The target is a bacterial CsbD-like domain-containing protein, of which this sequence may be a single domain: MNQHQWEGKWDQMKGQLRQTYGDLTDDELESAKGDREELVGRIKEKYGETKETINQKLDEIASKLN

Its site is a largely helical surface with adjoining loops. The binder is a nanobody, which starts as: EVQLVESGGGLVQPGGSLRLSCAASGFTLSTYNMAWYRQAPGKGRELVAGIDVFLVIFYADSVKGRFTISRDNAKNTLYLQMNSLRPEDTAVYYCAAFKRRAGSTDYVPDYWGQGTLVTVSS

The predicted pose of the binder on its target:
């Protein structure tokens, strides 16, 4: 099954997220990996960026991986 | 009540194109990981393409470069654009939805559609 290849893309996403948001821990990313709104909220708390800015950066990261 | 309803299947010649749709109701599509699976006669279901809640996309090697997964959040609808179709793409195509959860198998679908038949033949 192709599921393992898809699972590996999450590891790539985490790496990109930590390059952009260096204060995010692996535990924080794993706890939010199924909930985009939770991740956006954690980034907003740590960095003070707007939800609009955070979502734009998340979408740019996803585009680089695709 | 959660429902996934596929449409857009049909008979097409080799080299042709089809666009499949999966209308979701009972949940907001963007909050779930979404996938297309297919099942050829006498075979198990196989993952064809997926898009997660972060918009990271996966394609099976057999369809890469020919198929494109996408979604329209305003219509709560998932799409599969299928180009350069081959007879081996003949299958019932299923839309699936699931959540990735910490400490669990992330790619076991919670919900399935009824499927739409795609036949690629001369």
């Amino acid at each position: 099954m192709n599921q393992h290849q898809w699972e590996g893309k999450w590891d790539q996403m985490k790496g990109q997220l930590r390059q952009t948001y260096g204060d995010l821990t692996d535990d924080e990313l794993e706890s939010a990996k199924g909930d985009r709104e939770e991740l956006v909220g954690r980034i907003k708390e740590k960095y003070g960026e707007t939800k609009e800015t955070i979502n734009q950066k998340l979408d740019e990261i996803a585009s680089k991986l695709n | 009540e959660v429902q996934l309803v596929e449409s857009g299947g049909g008979l097409v010649q080799p080299g042709g194109s089809l666009r499949l749709s999966c209308a979701a109701s009972g949940f907001t599509l963007s909050t779930y990981n979404m996938a297309w699976y297919r099942q050829a006669p006498g075979k198990g279901r196989e993952l064809v393409a997926g898009i997660d809640v972060f918009l990271v996309i996966f394609y099976a090697d057999s369809v890469k470069g020919r198929f494109t997964i996408s979604r329209d959040n305003a219509k709560n609808t998932l799409y599969l654009q299928m180009n350069s179709l081959r007879p081996e793409d003949t299958a019932v195509y299923y839309c699936a939805a699931f959540k990735r959860r910490a400490g669990s198998t992330d790619y076991v679908p919670d919900y399935w559609g009824q499927g739409t038949l795609v036949t690629v033949s001369s």

Residues are numbered sequentially along each chain, not by an antibody scheme. The target's site mixes hydrophobic side chains, including Trp6, Trp10 and Met13, with charged ones such as Glu7, Lys9, Glu30, Lys33 and Arg36. Each trial edits the parent, meaning the best binder so far, in its binding loops (CDR1, CDR2 and CDR3). All structures and outcomes here are computed predictions, untested by experiment.

What's the binding outcome of aspartate in place of Ser104?

Result: A predicted improvement, and the edit carries forward. This CDR3 serine has no stable contact, while aspartate just grazes target Lys33. Binder Arg100 also gains a salt bridge to target Glu7. A negative charge near lysine may help, though the benefit could equally be indirect.

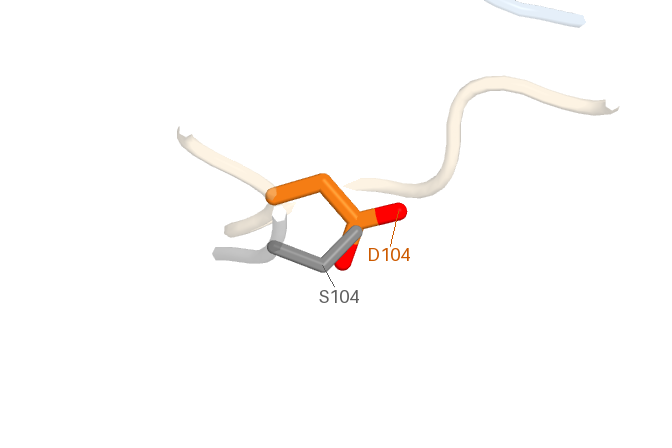
Aspartate in place of Ser104, with the old side chain gray and the new one orange; target residues, blue in close-ups, are too distant to appear here. These views use one predicted model apiece and draw its polar contacts as dashes; the text goes by what most predictions agree on, which may be fewer bonds.

How does leucine in place of Asn33 look for binding?

Result: Poor; predicted binding deteriorates, and the parent stays. In CDR1, leucine rests against target Trp6, which asparagine does not steadily reach. However, binder Ala35 and Phe98 lose that ring, and binder Phe54 loses target Lys33. The leucine may be competing with its neighbours for one surface.

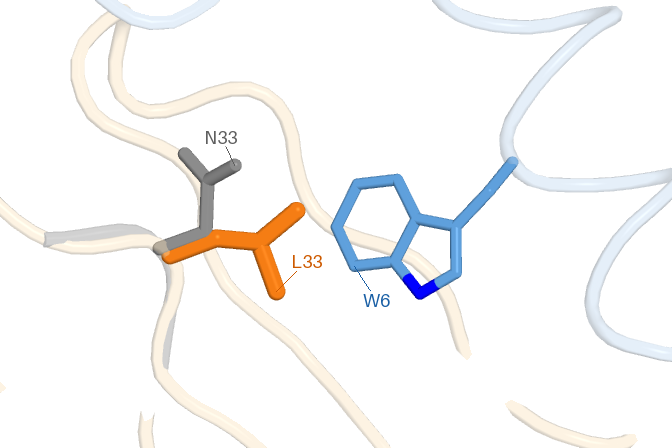
Leucine in place of Asn33, with target Trp6.

What's the verdict on leucine in place of Phe98?

Result: Favourable: modelled binding improves, making this the parent. The smaller CDR3 side chain gives up phenylalanine's contact with target Trp6. Elsewhere, binder Val56 reaches target Leu65, while binder Ala102 and Gly103 engage target Glu30, the latter by a backbone hydrogen bond. Removing bulk may let the loops settle better.

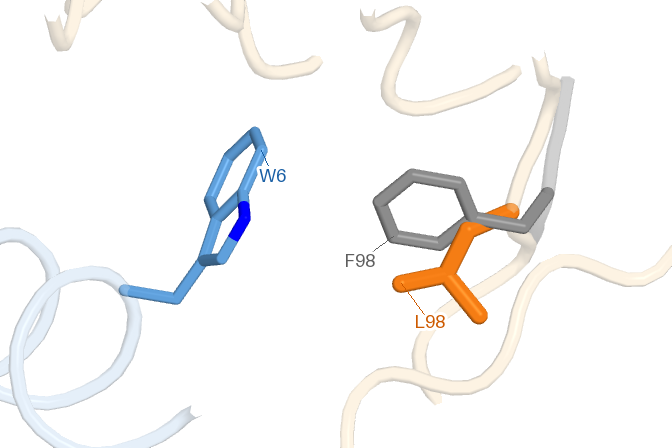
Leucine in place of Phe98, with target Trp6.

Glycine in place of Arg100 and arginine in place of Tyr107: keep, cut, or indifferent?

Result: Cut; predicted binding worsens sharply. Within CDR3, the salt bridge to target Glu7 passes from position 100 to 107. Tyrosine's packing against target Gln3, Trp6 and Glu7 disappears, and glycine only skims target Lys33, where arginine had rested. Relocating the charge apparently cannot replace that packing, though the edits are not separated.

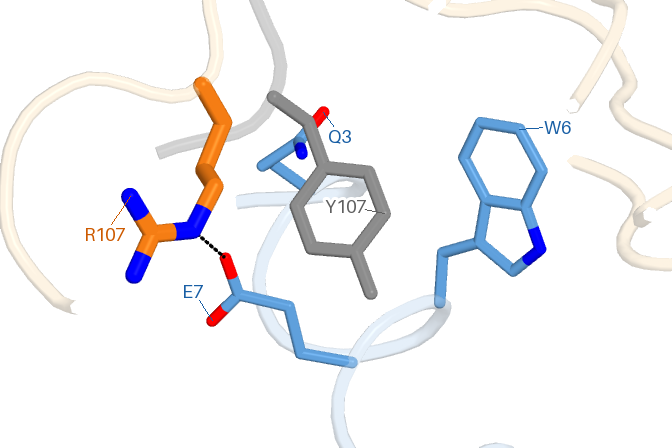
Arginine in place of Tyr107, with target Gln3, Trp6 and Glu7.

Tyrosine in place of Gly50: keep or toss, binding-wise?

Result: Toss; computed binding worsens. This CDR2 glycine hardly reaches target Trp6, whereas tyrosine lies against target Trp6 and Lys9 and hydrogen-bonds to the Gln5 backbone. Meanwhile CDR3 lets go of target Glu30, suggesting that making room for the ring disturbs the fit elsewhere.

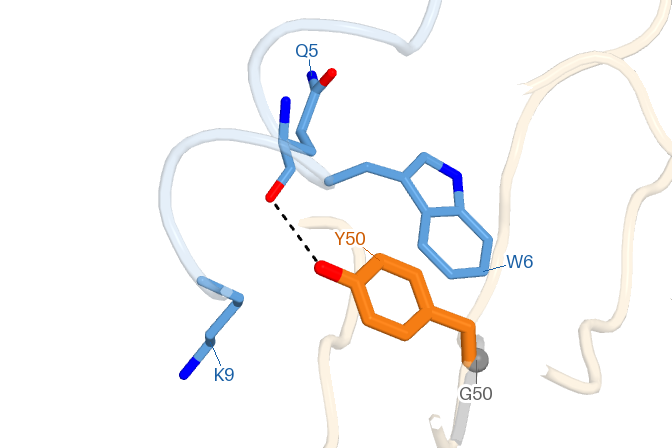
Tyrosine in place of Gly50, with target Gln5, Trp6 and Lys9.

If the binder carried aspartate in place of Arg101, would its binding get stronger?

Result: No, it is predicted to weaken, so the parent stands. The CDR3 arginine brushes target Lys33. An acid might seem a better partner for lysine, but aspartate finds no lasting contact. Binder Phe54 also loses target Lys33, and binder Ala102 loses target Glu30.

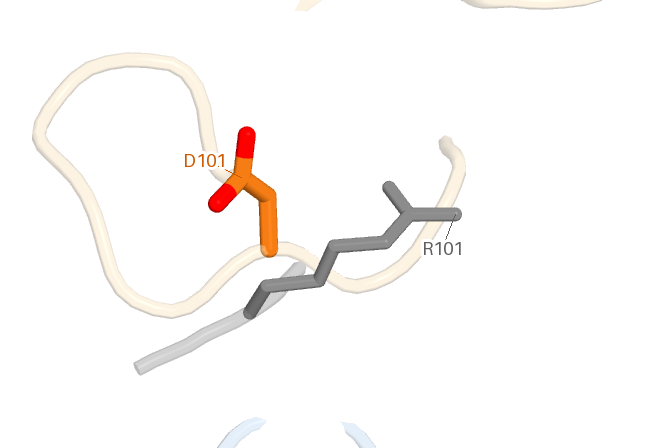
Aspartate in place of Arg101, with no target residue near enough to draw.

What's the binding outcome of tyrosine in place of Gly103 and phenylalanine in place of Tyr107?

Result: A large predicted reduction; neither CDR3 edit stays. Position 103 trades its backbone bond to target Glu30 for packing against Trp10, Lys33 and Gly34. Position 107, now without a hydroxyl, keeps target Gln3 but loses Trp6 and Glu7. Added bulk, the missing hydroxyl, or both could be responsible.

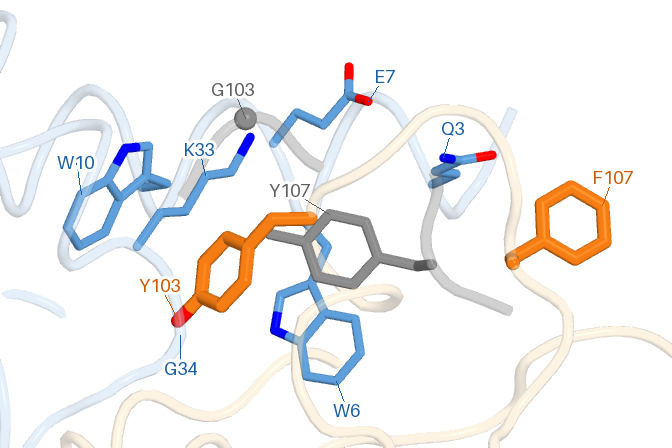
Tyrosine in place of Gly103 and phenylalanine in place of Tyr107, the old binder overlaid on the new pose, with target Gln3, Trp6, Glu7, Trp10 and Lys33.

How does glycine in place of Thr105 look for binding?

Result: Very poor; modelled binding deteriorates greatly, and threonine stays. Its faint touch on target Gln3 gives way to a backbone hydrogen bond with target Lys33, but binder Phe54 and Arg100 stop packing against that lysine. Glycine's flexibility may let CDR3 adopt a less useful shape.

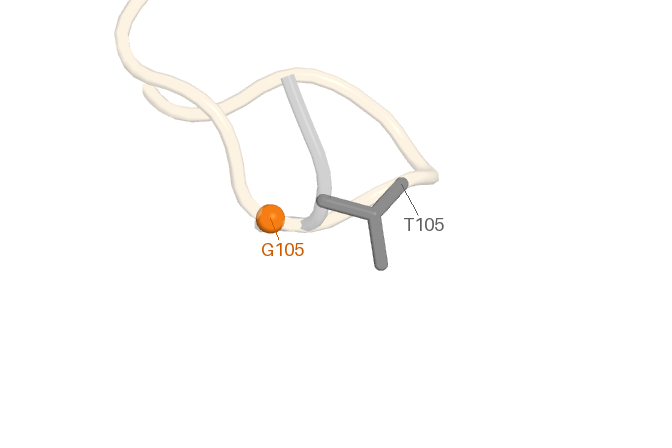
Glycine in place of Thr105, with no target residue near enough to draw.

What's the verdict on isoleucine in place of Val56?

Result: Unfavourable, with much weaker predicted binding, so valine stays. Both CDR2 side chains meet target Lys9 and Ala62, but isoleucine contacts Met13 instead of Leu65, and CDR3 releases target Glu30. So large a cost for one extra carbon suggests a tightly fitted space.

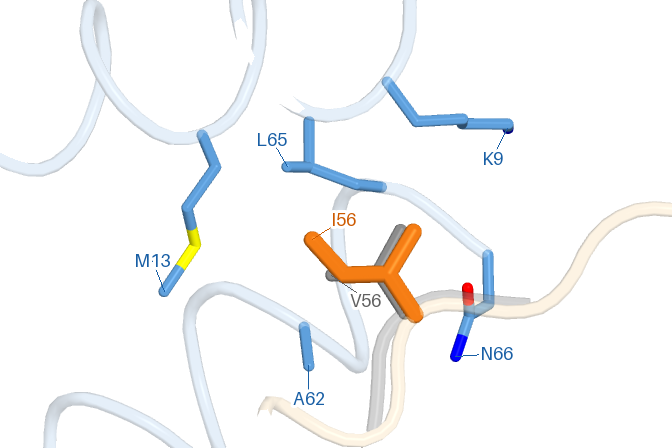
Isoleucine in place of Val56, with target Lys9, Met13, Ala62 and Leu65.

Aspartate in place of Val53 and tryptophan in place of Phe54: keep, cut, or indifferent?

Result: Cut; computed binding is far worse. In the parent's CDR2, valine lies against target Gly34 and Arg36, and phenylalanine nestles among target Trp10, Met13, Lys33, Arg36 and Leu39. The new residues cannot be placed reliably, so their contacts offer no explanation. An oversized ring or a poorly accommodated charge is only a guess.

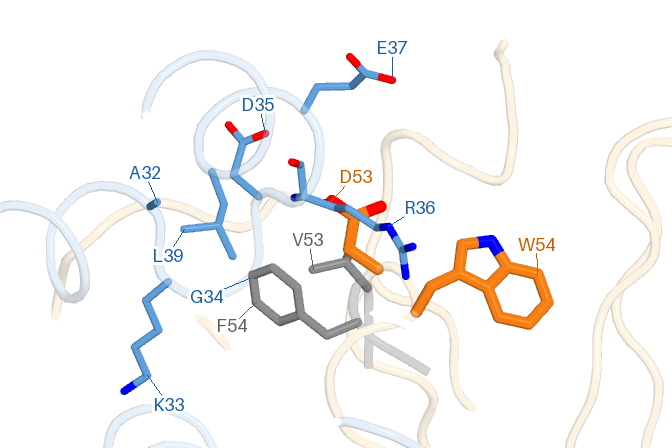
Aspartate in place of Val53 and tryptophan in place of Phe54, with target Lys33, Gly34, Arg36 and Leu39.

Aspartate in place of Arg100: keep or toss, binding-wise?

Result: Toss; binding is expected to worsen. Arginine pairs with target Glu7 despite sitting near the positive target Lys33. Aspartate pairs with that lysine instead, which looks sensible locally. However, the backbone bonds from binder Ile57 to target Lys9 and binder Gly103 to target Glu30 vanish, perhaps outweighing the relieved repulsion.

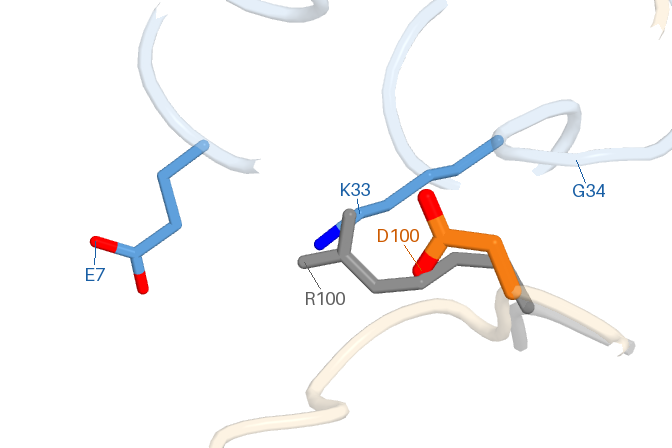
Aspartate in place of Arg100, with target Glu7, Lys33 and Gly34.

With tyrosine in place of Ile51 and glutamine in place of Arg101, would binding get stronger?

Result: No, it is predicted to weaken greatly, and both are dropped. Position 51 in CDR2 only grazes target Trp6 either way, and glutamine loses arginine's light touch on target Lys33. These small changes explain little. The damage may be indirect, since binder Ile57 loses its bond to target Lys9 and its packing against Asn66.

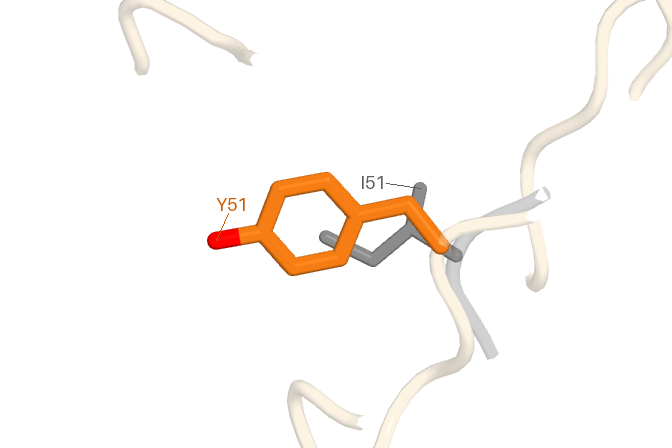
Tyrosine in place of Ile51, with no target residue near enough to draw.

What's the binding outcome of leucine in place of Val53?

Result: A predicted reduction, leaving the parent unchanged. Leucine keeps valine's contacts with target Gly34 and Arg36, adding Asp35 and a backbone bond to Arg36. Next door, binder Phe54 leaves target Lys33 and picks up Ala32 and Leu58 of the target. The longer side chain may push that ring from its preferred seat.

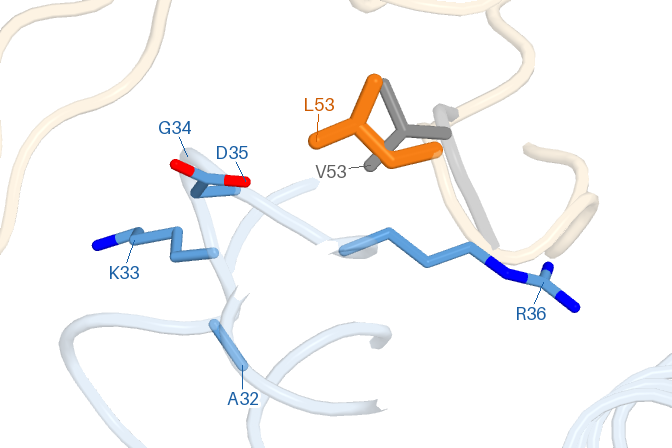
Leucine in place of Val53, with target Ala32 through Arg36.

How do leucine in place of Asn33 and glycine in place of Leu55 look for binding?

Result: Promising: modelled binding improves, and both enter the parent. Position 33 now meets target Trp6 with either side chain, and position 55 in CDR2 keeps its backbone bond to target Asn66. Binder Tyr37 gains target Met1, while contacts with target Leu65 and Glu30 fall away, so the contacts give no clear reason. Leucine at 33 was unfavourable alone, when Phe98 was still present; the changed surroundings or the glycine could account for the difference.

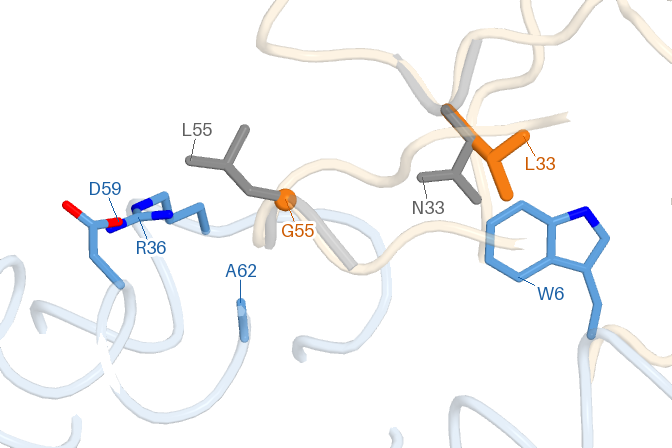
Leucine in place of Asn33 and glycine in place of Leu55, with target Trp6, Arg36, Asp59 and Ala62.

What's the verdict on alanine in place of Gly103?

Result: Neutral. Predicted binding is about the same, and glycine stays. In this parent it only skims target Glu30 and Lys33, and alanine makes no persistent contact. The methyl group seems tolerated, although binder Asp104 loses a backbone bond to target Lys33.

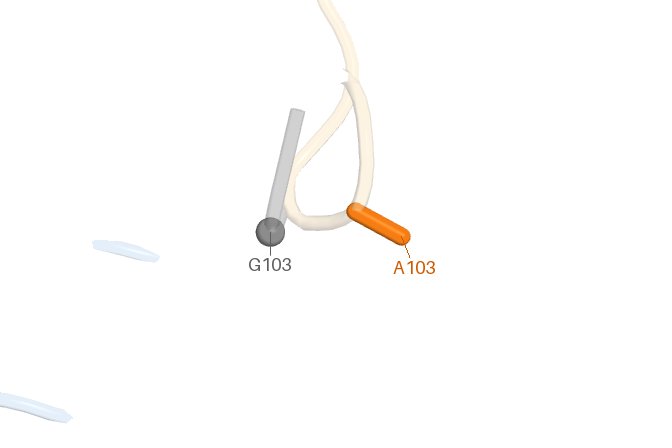
Alanine in place of Gly103, with no target residue near enough to draw.

Glutamine in place of Val53 and tyrosine in place of Gly103: keep, cut, or indifferent?

Result: Cut; computed binding worsens. Tyrosine turns a faint contact with target Glu30 into packing and a backbone bond. Glutamine, however, merely brushes the target's Lys33 to Arg36 stretch, where valine had packed, and binder Tyr107 loses a hydrogen bond to target Glu7. Either larger side chain might be at fault.

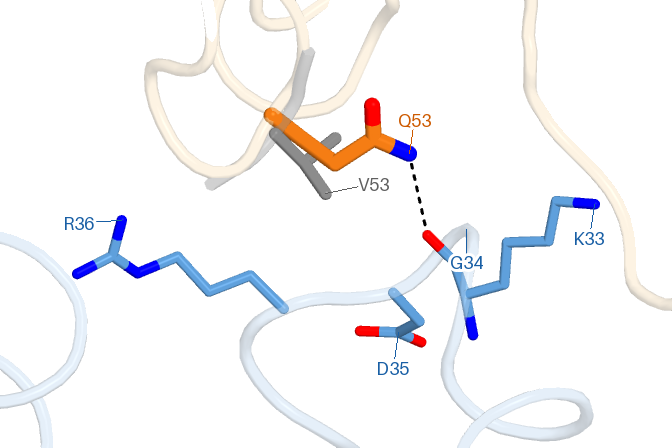
Glutamine in place of Val53, with target Lys33 through Arg36.

Glutamate in place of Ile57 and leucine in place of Phe58: keep or toss, binding-wise?

Result: Keep both; predicted binding improves. In CDR2, glutamate preserves the backbone bonds to target Lys9 and Asn66, while leucine retains target Gln5 and Trp6 and adds Lys9. CDR3 also regains target Glu30. Leucine may fit the helix better than a flat ring, and an acid may suit the nearby lysine, though no salt bridge appears and neither edit is tested alone.

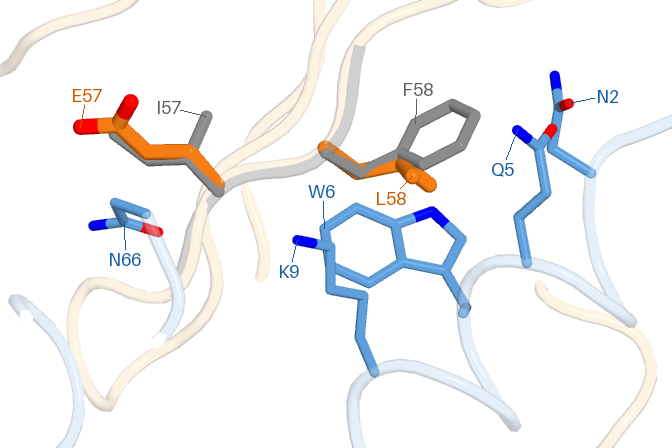
Glutamate in place of Ile57 and leucine in place of Phe58, with target Gln5, Trp6, Lys9 and Asn66.

If the binder carried tyrosine in place of Val56 and asparagine in place of Tyr59, would its binding get stronger?

Result: No, it is expected to weaken severely, so neither CDR2 edit stays. The new tyrosine reaches target Met13 and hydrogen-bonds to Gln12 but loses valine's contact with Ala62. Asparagine gives up a slight touch on target Gln5. Binder Glu57 loses its backbone bond to target Lys9, and CDR3 releases target Glu30. Crowding at 56 would fit the isoleucine trial, though the second edit may contribute.

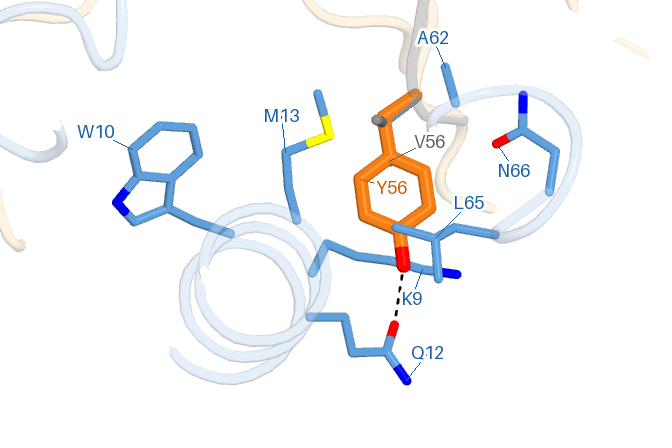
Tyrosine in place of Val56, with target Lys9, Gln12, Met13, Ala62 and Leu65.

Which design is best overall?

It has leucine in place of Asn33, Phe58 and Phe98, glycine in place of Leu55, glutamate in place of Ile57, and aspartate in place of Ser104. Predicted to bind far better than the start, its sequence is: EVQLVESGGGLVQPGGSLRLSCAASGFTLSTYLMAWYRQAPGKGRELVAGIDVFGVELYADSVKGRFTISRDNAKNTLYLQMNSLRPEDTAVYYCAALKRRAGDTDYVPDYWGQGTLVTVSS

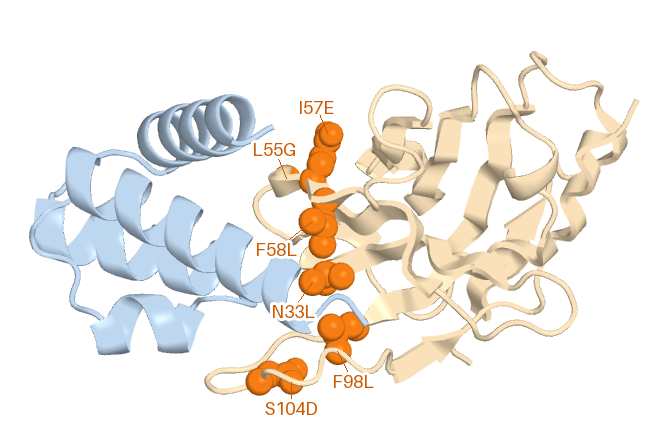
The whole final complex, with the target pale blue, the binder pale orange, and side chains that differ from the start as orange spheres.

What does this target want from a binder?

The predictions favour a closely fitted CDR2. Binder Phe54 supplies an aromatic ring among target Trp10, Met13, Lys33, Arg36 and Leu39, and every trial that loses its Lys33 contact fares worse. Compact valines suit positions 53 and 56, where even leucine and isoleucine, respectively, lower predicted binding. Positions 55 and 57 hydrogen-bond through the backbone, which may explain why they accept glycine and glutamate. Around target Trp6, the favoured combination has leucines at binder positions 33 and 58, with no ring at 98.

In CDR3, the predictions favour Arg100 pairing with target Glu7, Tyr107 lying across target Gln3, Trp6 and Glu7, a small residue at 103 beside target Glu30, and aspartate at 104. They also favour retaining Arg101 and Thr105, although both contact the target only lightly.

They disfavour extra bulk at binder positions 50, 53 and 56, charge reversal at 100 or 101, and glycine at 105. A new local contact often comes with losses elsewhere, so each edit is best judged across the whole interface.